# Side-chain swaps in a nanobody against a plant CIA30 domain protein

The target is an NADH:ubiquinone oxidoreductase intermediate-associated protein 30 (CIA30) domain-containing protein from Mesangiospermae.

Target sequence, possibly one domain of the protein: MQFDGFIDLEAYDTIALRIKGDGRCYISTIYTENWVNSPGQMEDNSWQSFVFVPKDNWYIAKIPLDHYLPTWRGNVIEAKLEMNPSRILGMSLSVNADGGVPGANSGPGDFKLEIDWIKALRTQ

Starting nanobody, numbered sequentially rather than by an antibody scheme: QVQLQESGGGLVQAGGSLRLSCAASGRTRYISISGWFRQAPGKEREFVAAVFWLGGGTYNADSVKGRFTISRDNAKNTVSLQMNSLKPEDTAVYYCAALLLPKKPLENADYWGQGTQVTVSS

Modelled complex:
């Protein structure tokens, strides 16, 4: 999802989602203003974390904003970068078919995710 | 950068118990999955157990279900493996592993410890 203009979450520290799914772990991505000044290339300026989605029950998942790791073209960047929460351009949830653990619901296959709402919270 | 250090290995008699610990340091708040693998001499490294750091639960290999319990301590950035009812077949070097994002299998983890020897005598 790409927003029209910037979303400002400076007053908040957490993304909360009310979700019902399939027991998979999903990748949560936040897109911000390009830190390398590459306009129109949102895939080159992203921040990723993860969220576990419980099977068949509605659940409120909470992802701290400071748990988002800078990524460049899908690769983790080890540089000391901080996400600017006042310059958010979009968000997504995705699943990686290669990710996971033996015995977990992971790898290739069907997936199902229902989202009731997404909110920003201040928990501190 | 994440550094992993195992401890708690040693010699124990069959039927005994041992607790391994894996201390993580560095940029640890980004770890999504931690786990344990083991490798006996002349064998391939095999999965033992894994834990998700944020609500995803724990998972064990069939060969250790009911005997081994993985747990985490977020405040200390440690992952532990409680090993009960040990058998000589559990003898191996045990390795701690950590993944930053769930984008690849844990066996291809970004960070690994140096290993700790567990020896189970009959």

All structures and effects described here come from computational prediction, not measurement, and real binding may differ.

Variant 1. G to P at position 56, in CDR2, is expected to help relative to the starting nanobody. The glycine only grazes target F52, whereas the proline rests against target F52 and Y59. Elsewhere, binder R27 and R29 gain salt bridges to target E78 and E82, binder F52 shifts from target V101 to F50, and binder L100 leaves target L69. Proline probably contributes both a nonpolar surface for the aromatic rings and a stiffer loop. This variant becomes the current lead.

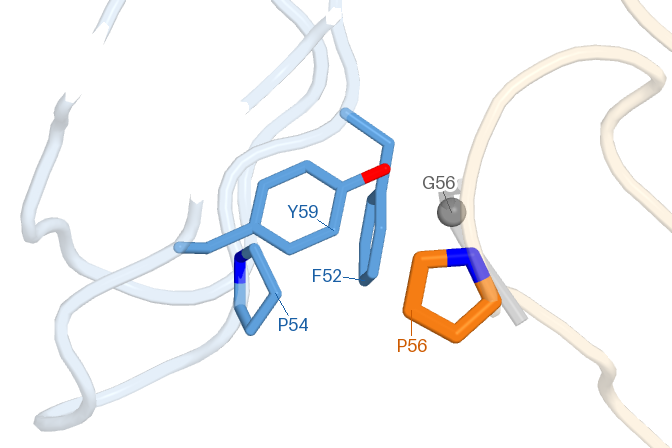
G to P at position 56 near target F52, P54 and Y59, with the old binder laid onto the new pose, the old side chain in gray, the new one in orange and target residues in blue. Each close-up shows one of several predicted models, with close polar atoms joined by dashes; a bond that most other predictions lack is treated as absent in the text.

Variant 2. Y to R at position 59, in CDR2, is predicted to be neutral. The tyrosine lies against target F52, V101, G103 and A104. Arginine keeps the last three, and binder F52 regains its contact with target V101. The aliphatic part of arginine seems to cover this loop about as well as a ring does. The current lead is unchanged.

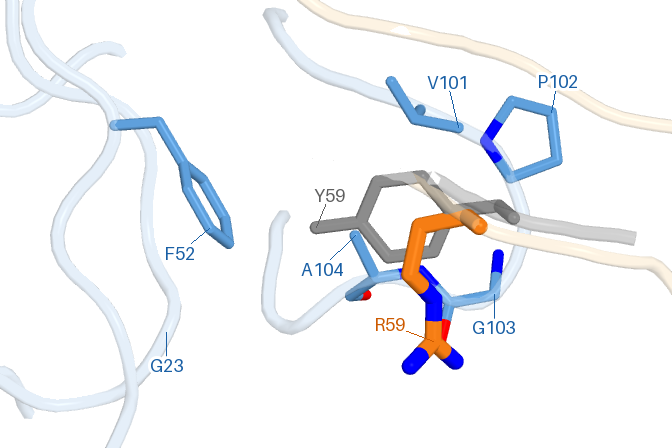
Y to R at position 59, with target F52 and V101 to A104.

Variant 3. S to R at position 32, in CDR1, is expected to hurt badly. The serine sits against target F50, but with arginine the nanobody cannot be placed reliably on the target, so there are no new contacts to interpret. A long, charged side chain plausibly has no room where the small one fits. S32 stays.

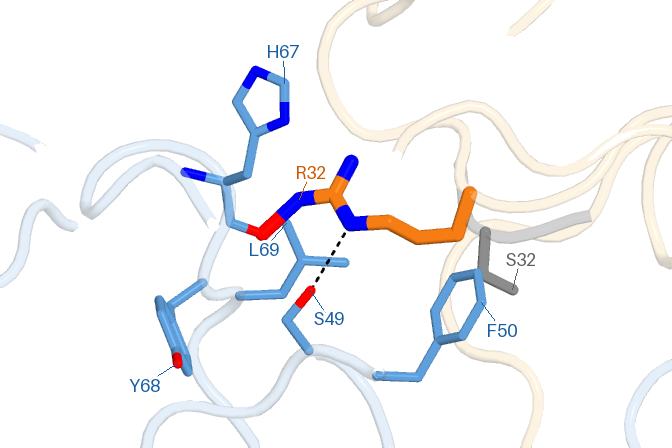
S to R at position 32, with target S49, F50 and H67 to L69.

Variant 4. L to F at position 54, in CDR2, is predicted to be strongly deleterious. Leucine touches target F50 and P64, while phenylalanine keeps F50 and trades P64 for H67. CDR1 also suffers: binder R27 loses its salt bridge to target E78, and binder R29 and Y30 stop packing against target D66 and Y68, respectively. The rigid ring may fit this spot poorly and disturb the neighboring loop. The swap is dropped.

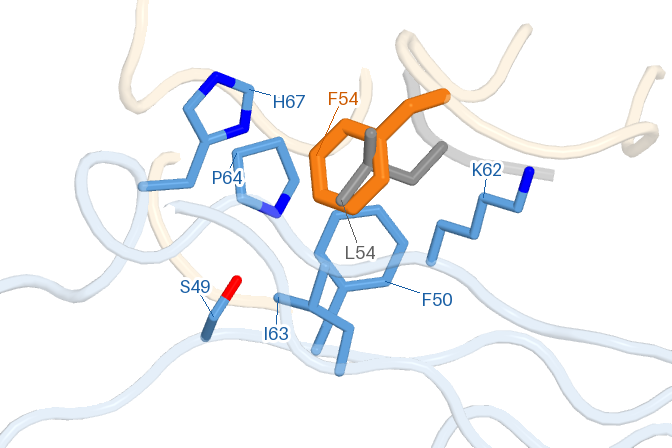
L to F at position 54, with target F50, P64 and H67.

Variant 5. With L to F at position 101, in CDR3, the predicted effect is strongly deleterious. Leucine nestles against target Q48, S49 and L69. Phenylalanine retains only Q48 of these and turns toward target I27 and V76. Despite gains elsewhere, binder K103 loses its hydrogen bond to target Q48, and two CDR1 contacts go. The site appears to need leucine's shape as well as its hydrophobicity, and the current lead keeps L101.

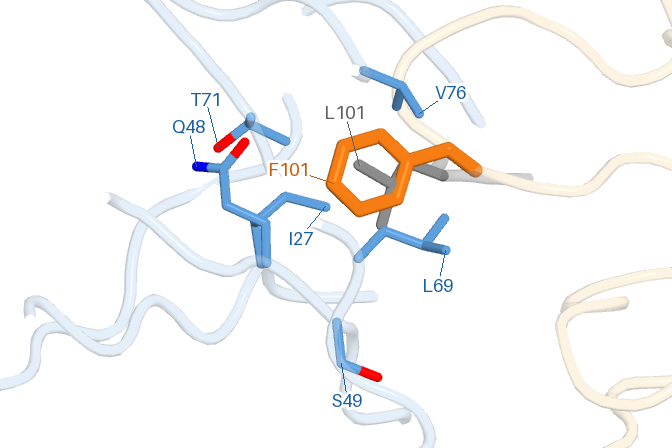
L to F at position 101, with target I27, Q48, S49, L69 and V76.

Variant 6. R to N at position 27, in CDR1, is predicted to be neutral. Arginine forms a salt bridge with target E78 and hydrogen bonds to the backbone of target I77 and E78, while asparagine makes no lasting contact. These bonds evidently add little, perhaps because water competes well for them. The current lead stands.

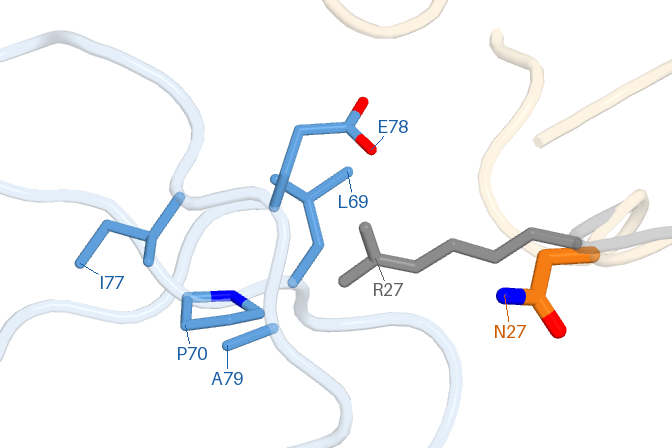
R to N at position 27, with target I77, E78 and A79.

Variant 7. Swapping Y to K at position 59 is expected to make little difference. Lysine touches target P102 and G103, giving up the tyrosine's contacts with target F52, V101 and A104. Binder I31 gains a backbone hydrogen bond to target H67, and binder L106 loses its backbone bond with target G100. These and other shifts in packing seem to cancel out, and the swap is not kept.

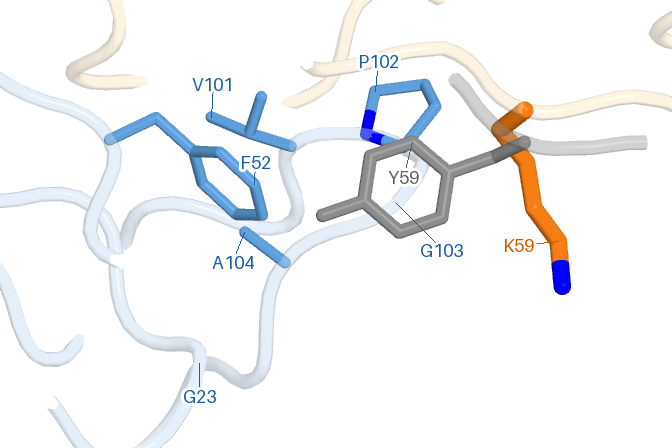
Y to K at position 59, with target F52 and V101 to A104.

Variant 8. K to H at position 103, in CDR3, is expected to hurt. Lysine runs along target I27 and N96 and hydrogen bonds to target Q48 and the backbone of target G74. Histidine preserves the I27 contact and the G74 bond, and its own backbone bonds to N96, but the Q48 bond disappears. The shorter, mostly uncharged ring probably cannot bridge Q48 and G74 as the lysine amine does. K103 is retained.

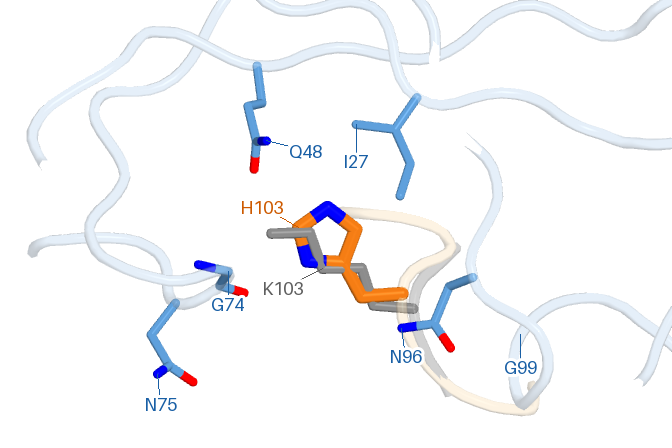
K to H at position 103, with target I27, Q48, G74 and N96.

Variant 9. For R to K at position 27, the predicted effect is neutral. Lysine keeps the positive charge but, like asparagine, finds no stable partner, so the bonds to target I77 and E78 are again lost. This supports the view that the interface depends little on this side chain. The current lead remains the same.

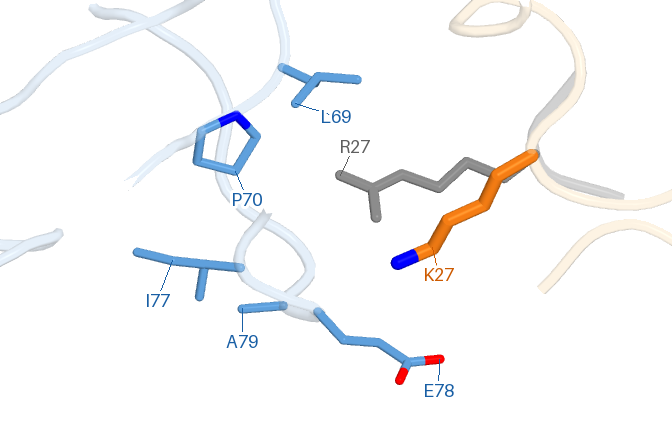
R to K at position 27, with target I77, E78 and A79.

Variant 10. P to E at position 105, in CDR3, is expected to hurt considerably. Proline only skims target D98, G99 and G100, and glutamate settles against G99. A few contacts form elsewhere, but binder L101 leaves target S49, binder L54 leaves target F50, and binder R27 loses its salt bridge. Proline may be holding CDR3 in shape, or the new negative charge may be repelled by target D98; this swap cannot separate the two. It is not carried forward.

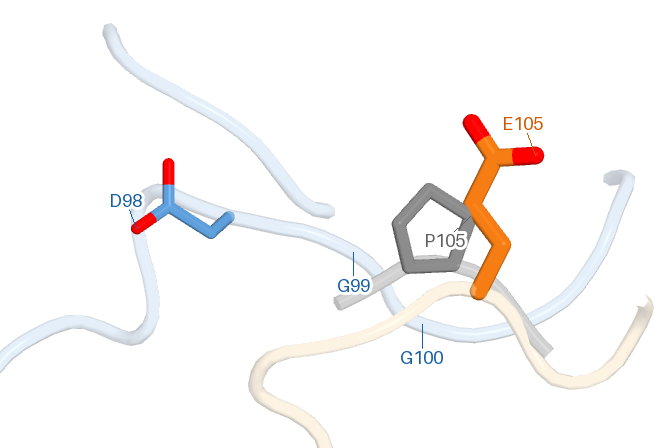
P to E at position 105, with target D98, G99 and G100.

Variant 11. F to Y at position 52, in CDR2, is predicted to be neutral. Both rings lie against target C25, F50 and F52, and the added hydroxyl forms no hydrogen bond with the target. The shared aromatic ring seems to do the work. The current lead keeps its phenylalanine.

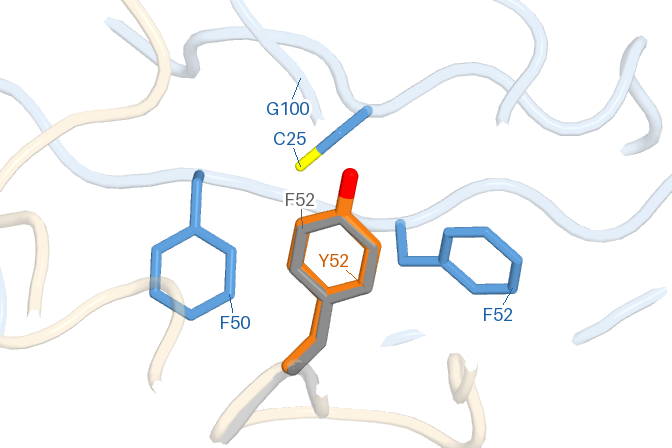
F to Y at binder position 52, with target C25, F50 and F52.

Variant 12. Y to W at position 30, in CDR1, is predicted to be beneficial. Tyrosine contacts target H67, Y68 and L69, whereas tryptophan lies over L69 and P70. Target E78 loses its salt bridge with binder R27 and gains a hydrogen bond with binder Y111. The broad indole ring probably covers the nonpolar leucine and proline more effectively. This variant, which also carries P56, becomes the current lead.

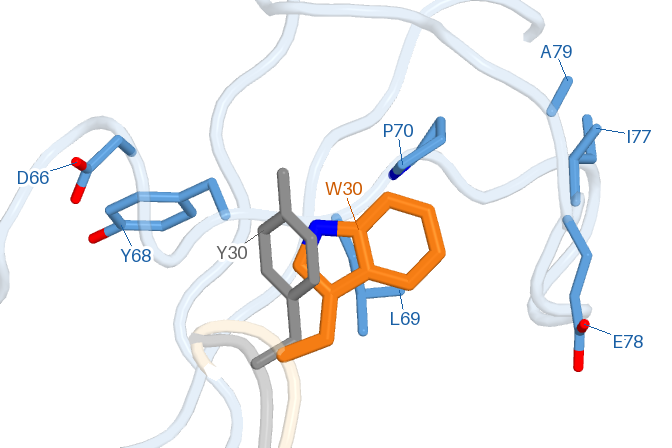
Y to W at position 30, with target Y68, L69, P70 and E78.

Variant 13. Y to H at position 59 is expected to neither help nor hurt. In the current lead, the tyrosine touches target V101, G103 and A104, and histidine keeps V101 and A104. With arginine and lysine also tolerated, this position seems to need only loose contact with the target loop. The tyrosine stays.

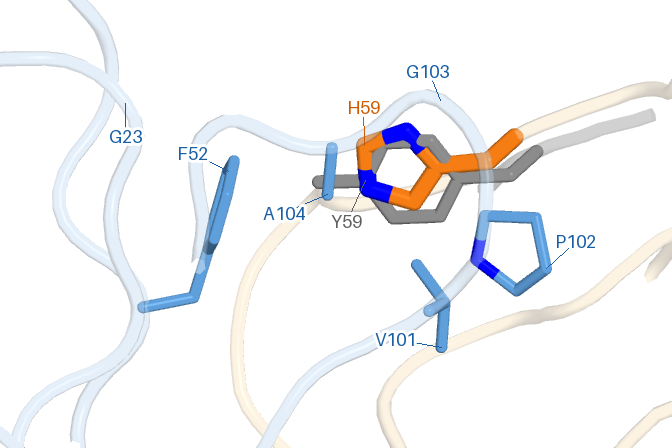
Y to H at position 59, with target V101, G103 and A104.

Variant 14. The swap of R to Q at position 29, in CDR1, is predicted to be neutral. Glutamine gives up the arginine's salt bridge and packing with target D66, but still leans on target H67 and bonds to it through the binder backbone. As at position 27, the charge pair appears dispensable. The current lead retains R29.

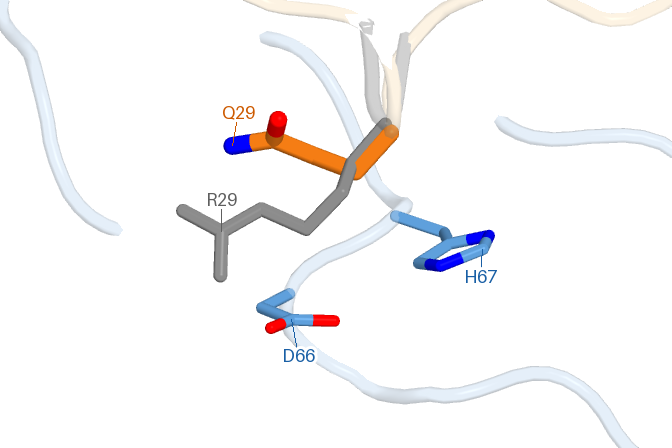
R to Q at position 29, with target D66 and H67.

Variant 15. L to R at position 54 is expected to help. Leucine in the current lead touches target F50, I63 and P64. Arginine keeps F50 and I63 and adds hydrogen bonds to target S49, H67 and the backbone of F50, although binder R29 loses its backbone bond to H67. The flexible stem likely stands in for leucine while the guanidinium group reaches polar partners, something phenylalanine cannot offer. R54 joins P56 and W30 in the current lead.

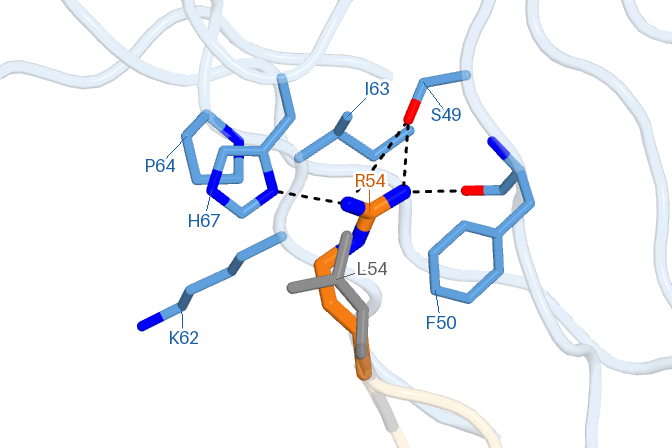
L to R at position 54, with target S49, F50, I63, P64 and H67.

Variant 16. L to D at position 101 is predicted to be highly deleterious. Aspartate loses all of leucine's contacts with target Q48, S49 and L69 and touches only target V76. Binder P102 and K103 stop packing on target I27 and N96, respectively, and the CDR1 contacts rearrange. A short, charged side chain probably leaves the site unfilled and is costly to shield from water. As with phenylalanine, the swap is set aside.

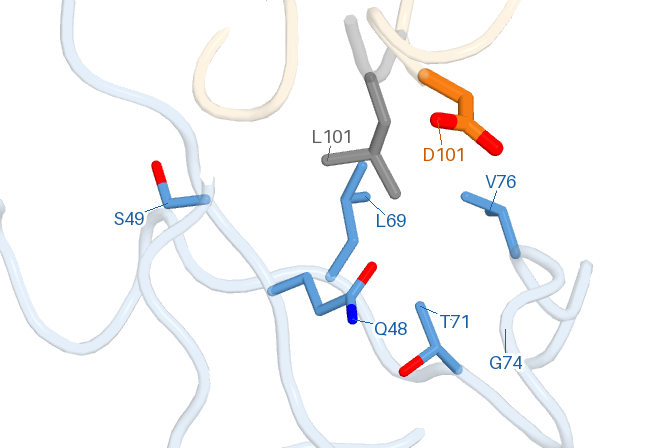
L to D at position 101, with target Q48, S49, L69 and V76.

Variant 17. Changing K to L at position 103 is expected to hurt. Leucine still lies against target I27 and N96, but cannot form lysine's hydrogen bonds to target Q48 and G74. Binder W30 also shifts from target P70 toward D66 and H67, and binder P102 leaves target C25. Together with the histidine result, this suggests that packing alone is insufficient and that the amine matters. The current lead keeps K103.

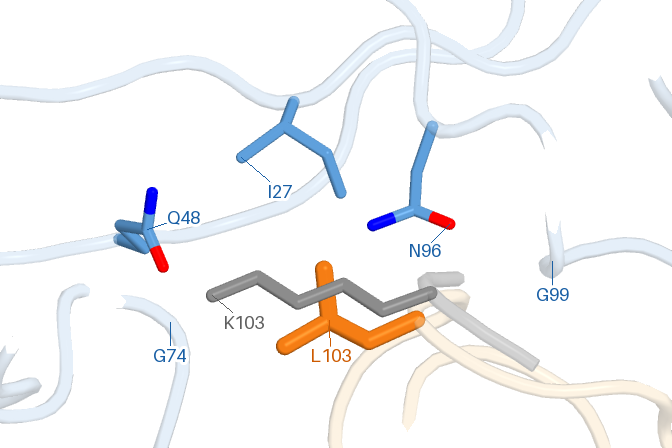
K to L at position 103, with target I27, Q48, G74 and N96.

The best design overall is variant 15, which combines G to P at position 56, Y to W at position 30 and L to R at position 54. It is predicted to be far better than the starting nanobody, and its interface is modelled with confidence.

Final sequence: QVQLQESGGGLVQAGGSLRLSCAASGRTRWISISGWFRQAPGKEREFVAAVFWRGPGTYNADSVKGRFTISRDNAKNTVSLQMNSLKPEDTAVYYCAALLLPKKPLENADYWGQGTQVTVSS

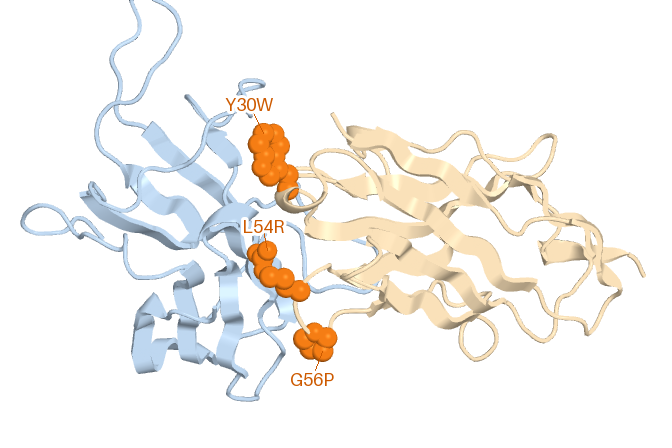
The whole final complex, with the target in pale blue, the binder in pale orange and the side chains that differ from the start as orange spheres.

The predictions favor a binder that covers the target strand from Q48 to F52 and its surroundings with closely fitted side chains. In CDR3, they favor leucine at 101 against target Q48, S49 and L69, lysine at 103 bridging target Q48 and G74, and proline at 105. In CDR2, they favor arginine at 54, which both packs and hydrogen bonds around target F50, and proline at 56 against target F52 and Y59. Either phenylalanine or tyrosine serves at binder position 52. In CDR1, they favor tryptophan at 30 over target L69 and P70, and the small serine at 32.

Binder positions 27, 29 and 59 tolerate every replacement tried, and the salt bridges to target D66 and E78 appear to count for little. The predictions argue against arginine at 32, phenylalanine at 54 or 101, acidic residues at 101 or 105, and histidine or leucine at 103.